The binder in this study covered a largely helical surface of a bacterial 4-carboxymuconolactone decarboxylase, where arginines and other charged side chains surround patches of hydrophobic residues. The starting design, a 65-residue minibinder, laid two helices and a C-terminal tail across it.

Target sequence: MPIEGFEAGLKVRREVLGDEYVDRAFEGVTDFDREFQEFVTATAWGQVWTRDGLSRRDRSLLNLGMLAALGKSTELATHIRAGLGNGVTPDEISEVFRQVFIYCGAPAARAARRIAKQVLRDQGVDA

Starting binder: DALFEEKLDFALKSTINTFIELVAALTGETEATPEQIIEKALNFADAVKDLIEVLEHGKDPPYDV

Backbone model:
């Protein structure tokens, strides 16, 4: 049964990450994995991303910085694509990576820039 | 699995592109300092690591927050 916030969270998750991504998160999963997917959708998306304290756009930029700092390449690529699809610009992504360089170090920033370059190339942007 | 194919395609492209950039710098086709060549080599190594991760775990369900 849906956890509190699941329906609202599912709507926001689809709007931020896209329908195809969310469909795959629930496709062919065991009961174990489904419980986690439902929890993430209800909590992260339904109880955090829905809040007015930061805009959806600001949350996306914050996520890029955190994922870059943690070295989560696959997740970073997903959220860069999501951000670009929702109005984040390549210049803003570059600004996020400047923050990462200063506060988290050059290796993390370099690795994140590689991921962003490839996402941009896939979309036909000169990078 | 379309999502796995997307992850694999992305990792392969990144590996190929970082290799091309490294070779261009090593052969003098592009101008690069020794420090910049080292950075390109690290980018290539990181791309290969990501590709291996996709090959080993790319069919796992996605977990985002």

All structures and outcomes here were computed, with each effect judged by comparing predicted interfaces rather than by experiment. Every mutant was built from and compared with the current lead, initially the starting design.

## Mutant 1: E6A and L42V

Together, E6A and L42V were predicted to impair binding. In the lead, Glu6 of the first helix formed a salt bridge with target Arg81, while Leu42 of the second rested against target Arg110. Alanine cannot pair with a charge and valine has less reach, so either loss could have mattered. The mutant could not be placed reliably on the target.

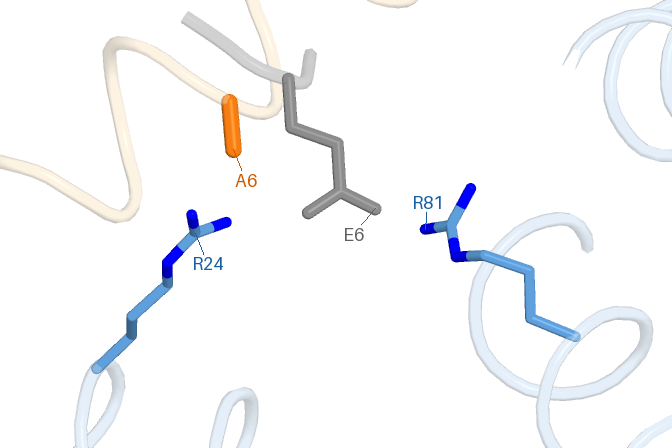
The E6A substitution beside target Arg24 and Arg81, with the old side chain gray, the new one orange and target residues blue. The close-ups each come from a single predicted structure, whose polar contacts are dashed; the text follows the consensus of the predictions, so the two can differ.

## Mutant 2: K13Q, L42Q and V65L

Predicted affinity fell with K13Q, L42Q and V65L. Neutral glutamine could not reproduce the salt bridge from binder Lys13 to target Asp122, and position 42 became polar beside target Arg110. The terminal Val65 had hydrogen-bonded to target Asn63 through the backbone, which leucine could in principle also do. No dependable pose emerged to separate these effects.

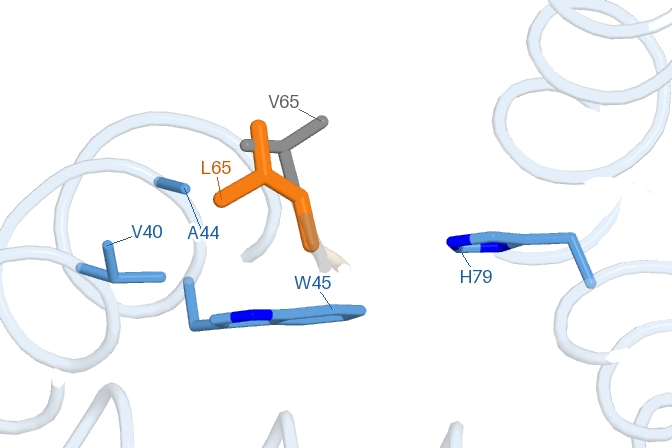
V65L with target Val40, Ala44, Trp45 and His79.

## Mutant 3: A2R, K13A and A47Y

The modelled interface deteriorated sharply under A2R, K13A and A47Y, leaving the binder's placement uncertain. Binder Ala2 had made no consistent contact, but K13A again removed the partner of target Asp122. Binder Ala47 had sat against target Arg114, where a tyrosine ring may have been too bulky.

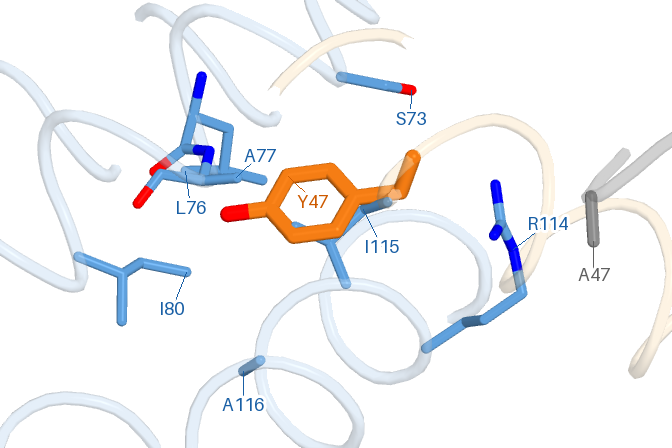
A47Y, overlaid on the earlier pose, with target Ser73, Arg114, Ile115 and their neighbours.

## Mutant 4: L3F, S14R and L42S

Combining L3F, S14R and L42S was expected to hurt. Binder Leu3 had leaned on target Arg24, and Ser14 had hydrogen-bonded to target Arg114 and Gln118. Arginine at 14 would bring a long, positive side chain up to another, while serine at 42 would give up leucine's contact with target Arg110. Without a trustworthy model, these remained possibilities.

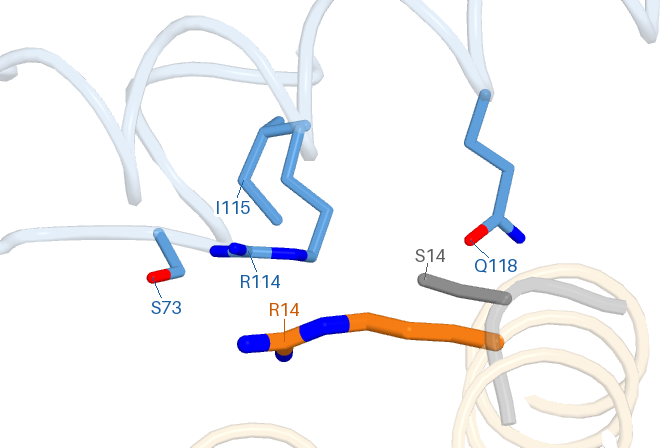
S14R with target Ser73, Arg114, Ile115 and Gln118.

## Mutant 5: F10R and T27S

The pair F10R and T27S was predicted to diminish binding greatly. Binder Phe10 had nestled among target Ala77, Ile115, Gln118 and Val119, a mostly nonpolar patch ill suited to a charge. Binder Thr27 had no stable contact, making F10R the likelier cause, although the mutant's pose was unresolved.

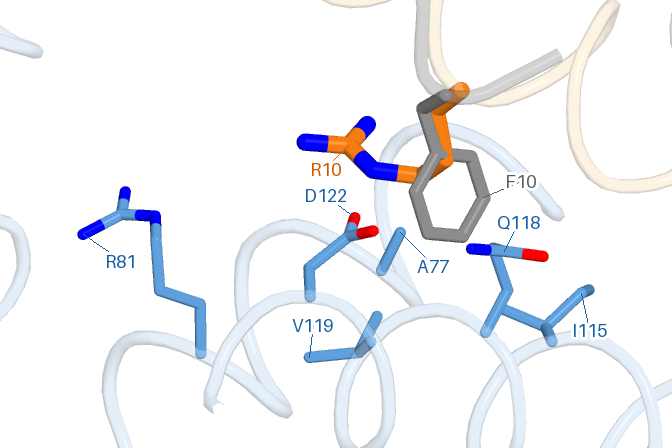
F10R among target Ala77, Arg81, Ile115, Gln118, Val119 and Asp122.

## Mutant 6: A47E

On its own, A47E lowered predicted affinity. Glutamate might seem a natural partner for target Arg114, which binder Ala47 touched, yet no convincing complex formed in the prediction. The site may have been too tight for a longer, charged side chain.

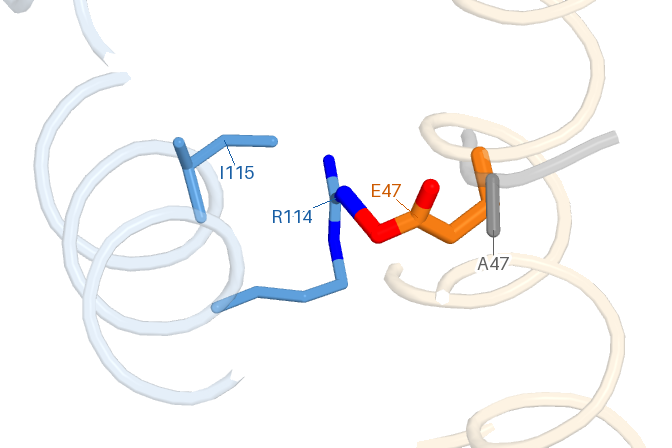
A47E beside target Arg114 and Ile115.

## Mutant 7: A47G and P62K

With A47G and P62K, the modelled interface deteriorated. Glycine removed the methyl group facing target Arg114 and tends to destabilise helices. In the tail, Pro62 had lain against target Tyr21 and Ala25, with a backbone hydrogen bond to Gln37, and lysine brought charge to that spot. The new pose was too uncertain to show which mattered.

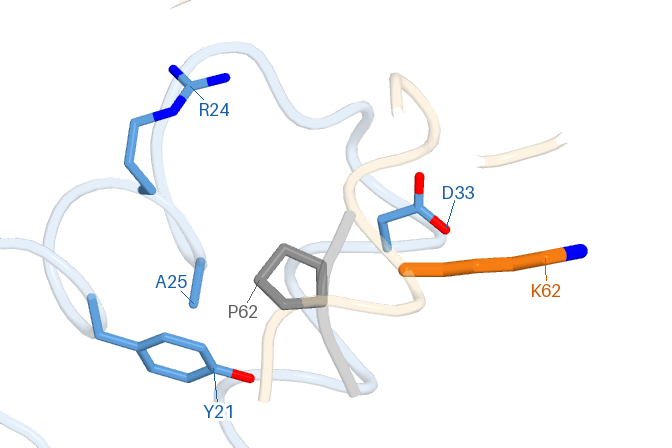
P62K, overlaid on the earlier pose, with target Tyr21, Arg24, Ala25 and Asp33.

## Mutant 8: D46Y, P62R and D64Y

Predicted affinity fell steeply with D46Y, P62R and D64Y. Binder Asp46 and Asp64 had formed salt bridges with target Arg110 and Arg13, respectively. Removing both acids while adding an arginine plausibly worked against this arginine-rich surface, though no reliable pose was available. The starting design remained the current lead.

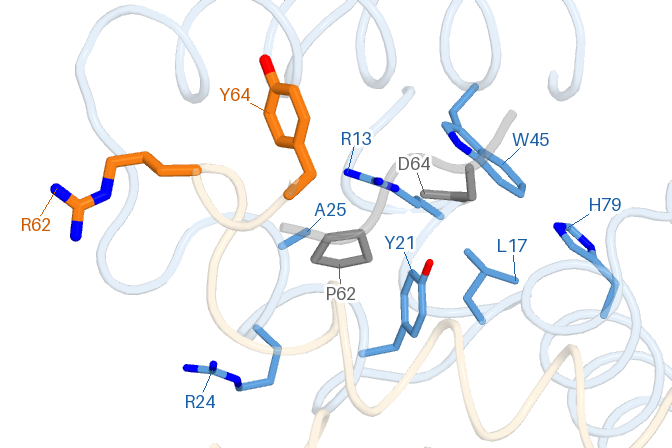
D64Y and P62R, overlaid on the earlier pose, with target residues including Arg13, Tyr21, Arg24 and Trp45.

## Mutant 9: L3F and K7R

L3F and K7R were jointly predicted to improve binding. Where binder Leu3 had met only target Arg24, the broader phenylalanine also covered Tyr21 and Ala25. Binder Lys7 had grazed target Thr74, and arginine settled against it. Binder Ala2 also reached target Arg24, while Asn43 lost touch with target Arg114.

Fuller packing along the first helix probably explained the gain, and it suggested that L3F had not been the problem in mutant 4. This became the current lead.

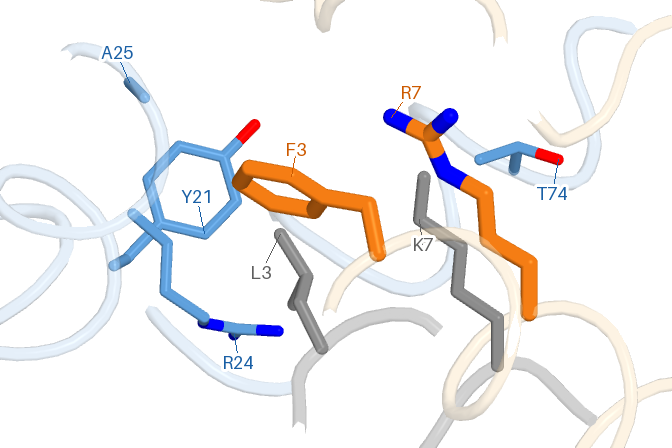
L3F and K7R with target Tyr21, Arg24, Ala25 and Thr74.

## Mutant 10: N17Y and Y63L

The modelled interface improved with N17Y and Y63L. Binder Tyr17 gave up asparagine's hydrogen bond to target Gln118 but stayed against Arg121, perhaps offering it a broader surface. Binder Leu63 kept tyrosine's contact with target Phe36. Elsewhere, binder Asp46 gained a backbone hydrogen bond with target Arg114, and binder Glu21 lost its salt bridge to target Lys117. These trades did not clearly explain the result. Both substitutions were carried forward.

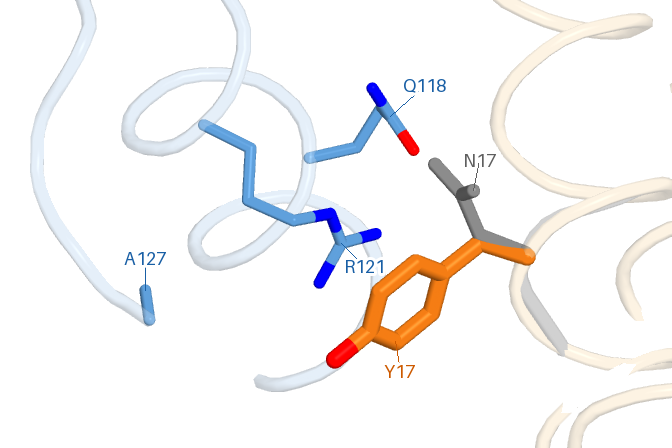
N17Y with target Gln118, Arg121 and Ala127.

## Mutant 11: D1N, N43D and K59S

The trio D1N, N43D and K59S was predicted to boost binding. Binder positions 1 and 59 had no lasting target contact before or after. At binder position 43, a hydrogen bond to target Arg110 became a salt bridge, although binder Glu39 slipped away from that arginine. The charge pair was the most plausible benefit, but it was not tested alone. All three substitutions joined the current lead.

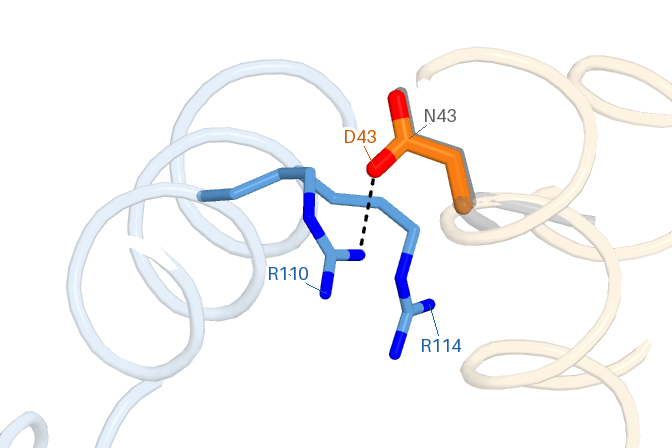
N43D beside target Arg110 and Arg114.

## Mutant 12: P62M

Predicted affinity rose with the single substitution P62M. Methionine left proline's contacts with target Tyr21, Ala25 and Gln37 and took over Phe36 from binder Leu63, which now lay against target Thr74 and Glu75. Binder Glu39 also returned to target Arg110, with a salt bridge and a backbone hydrogen bond.

A flexible, nonpolar side chain may have let the tail settle better, in a way that the charged lysine and arginine tried earlier might not have. This mutant became the current lead.

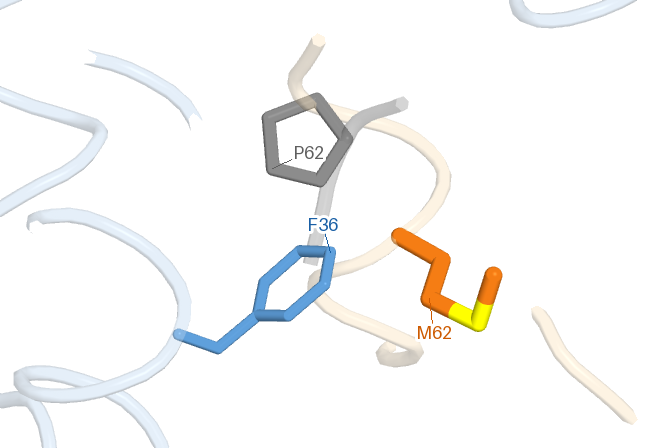
P62M beside target Phe36, with the previous binder overlaid on the new pose.

## Mutant 13: Y17Q and D43W

Introducing Y17Q and D43W was expected to hurt. Binder Gln17 still touched target Arg121, without an aromatic ring. Binder Trp43 spread across target Arg110, Arg114 and Lys117 and hydrogen-bonded to the Arg110 backbone. However, binder positions 39 and 43 both lost their salt bridges to that arginine. New contacts to it from binder Leu42 and Asp46, the latter a salt bridge, apparently did not compensate.

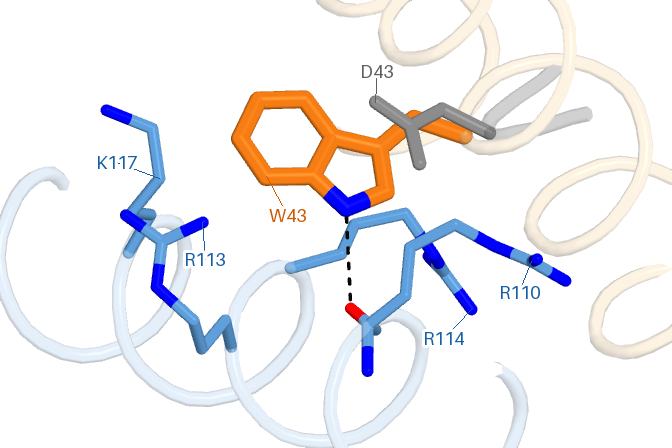
D43W with target Arg110, Arg113, Arg114 and Lys117.

## Mutant 14: A2I, E6T and D50E

A2I, E6T and D50E were predicted to impair binding severely, and no credible pose remained. In the current lead, binder Ala2 touched target Arg24, and binder Glu6 paired with both Arg24 and Arg81, which neutral threonine could not replicate. Binder Asp50 linked target Ser73 and Arg114, an arrangement that a longer acid might have disturbed.

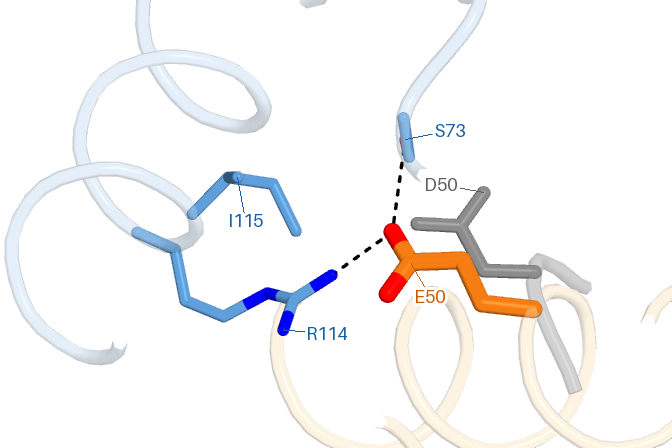
D50E with target Ser73, Arg114 and Ile115.

## Mutant 15: A2R and D50E

Pairing A2R with D50E caused a large drop in predicted affinity. Binder Arg2 found a salt bridge with target Glu20, but lost the backbone hydrogen bond to Arg24 and sat close to its positive charge. Binder Glu50 retained target Ser73 and Arg114 as partners, yet binder Asp46 and Ala47 lost their contacts with Arg114. Charge repulsion, a nudge to the second helix, or both could have been responsible.

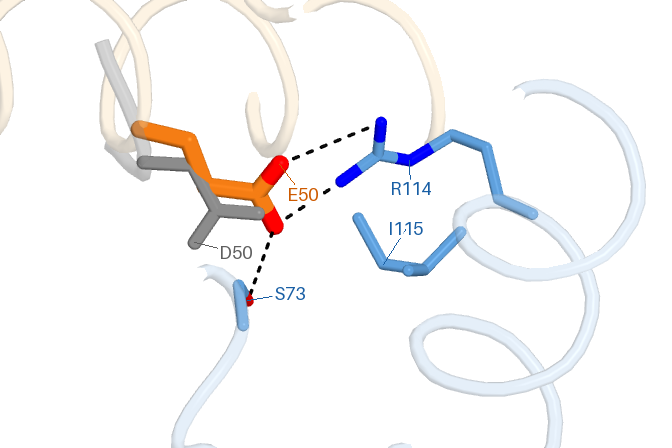
The D50E substitution beside target Ser73, Arg114 and Ile115.

## Mutant 16: S14D and L63Y

The modelled interface deteriorated markedly with S14D and L63Y. Binder Asp14 turned serine's hydrogen bond with target Arg114 into a salt bridge but no longer touched Gln118. Binder Tyr63 met target Thr74 and Glu75, just as leucine had. Backbone hydrogen bonds from binder Ala2 to target Arg24 and from binder Asp46 to target Arg114 disappeared, hinting at a shifted fit, though the contacts did not account for so large a decline.

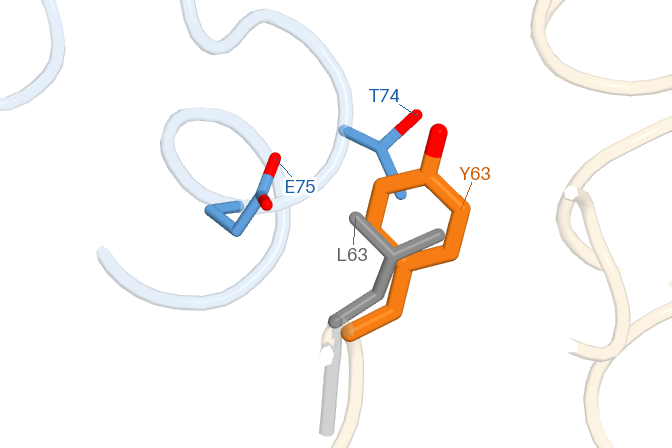
L63Y beside target Thr74 and Glu75.

## Mutant 17: F3I, K13S and L63F

Together, F3I, K13S and L63F were predicted to diminish binding substantially. Binder Ile3 reached the same target residues as phenylalanine, but Ser13 lost the salt bridge to target Asp122 and only brushed Gln118. Binder Phe63 left target Thr74 and scarcely met Glu75. These losses probably outweighed the hydrogen bond and salt bridge that binder Arg7 gained with Thr74 and Glu75.

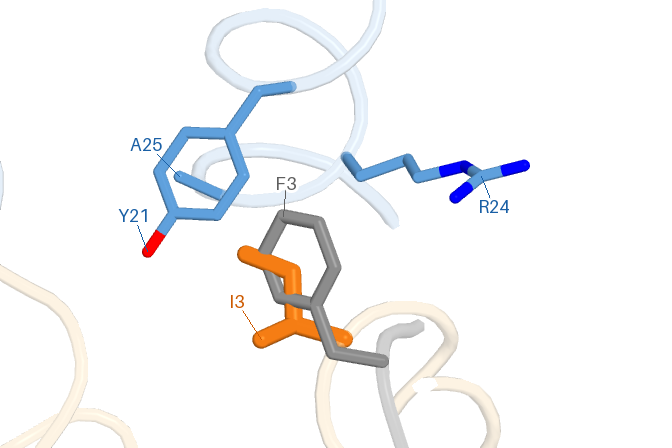
F3I with target Tyr21, Arg24 and Ala25.

## What this target wants

The best design was mutant 12, carrying D1N, L3F, K7R, N17Y, N43D, K59S, P62M and Y63L. Its interface was modelled with confidence and predicted to be far better than the starting one.

Final binder: NAFFEERLDFALKSTIYTFIELVAALTGETEATPEQIIEKALDFADAVKDLIEVLEHGSDPMLDV

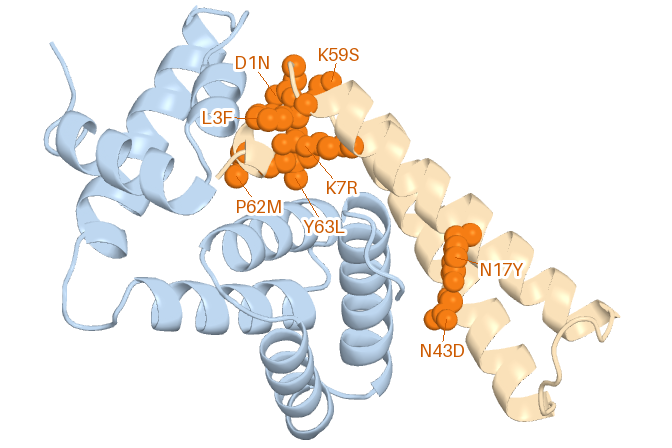
The final complex, with the target pale blue, the binder pale orange and side chains that differ from the start as orange spheres.

Most substitutions came in groups, so individual preferences are inferences. On the binder's first helix, the predictions favored Phe3 over target Tyr21, Arg24 and Ala25, and Phe10 in the patch around target Ile115 and Val119. They also favored Glu6 and Lys13 as charge partners, Arg7 against target Thr74, a small Ser14, and Tyr17 against target Arg121.

On the second helix, the predictions favored acids facing target arginines: Glu39 and Asp43 at Arg110, and Asp46 and Asp50 at Arg114, with Ala47 kept small. In the tail, they favored nonpolar Met62 against target Phe36, Leu63 rather than an aromatic residue, and Asp64 left in place.

The changes to avoid, by these predictions, were positive charge at binder positions 2, 10, 14 or 62, bulk at 47, and removal of the charges at 6 and 13. Even acid beside an arginine was no guarantee, as designs with Asp14, Glu47 or Glu50 all had lower predicted affinity.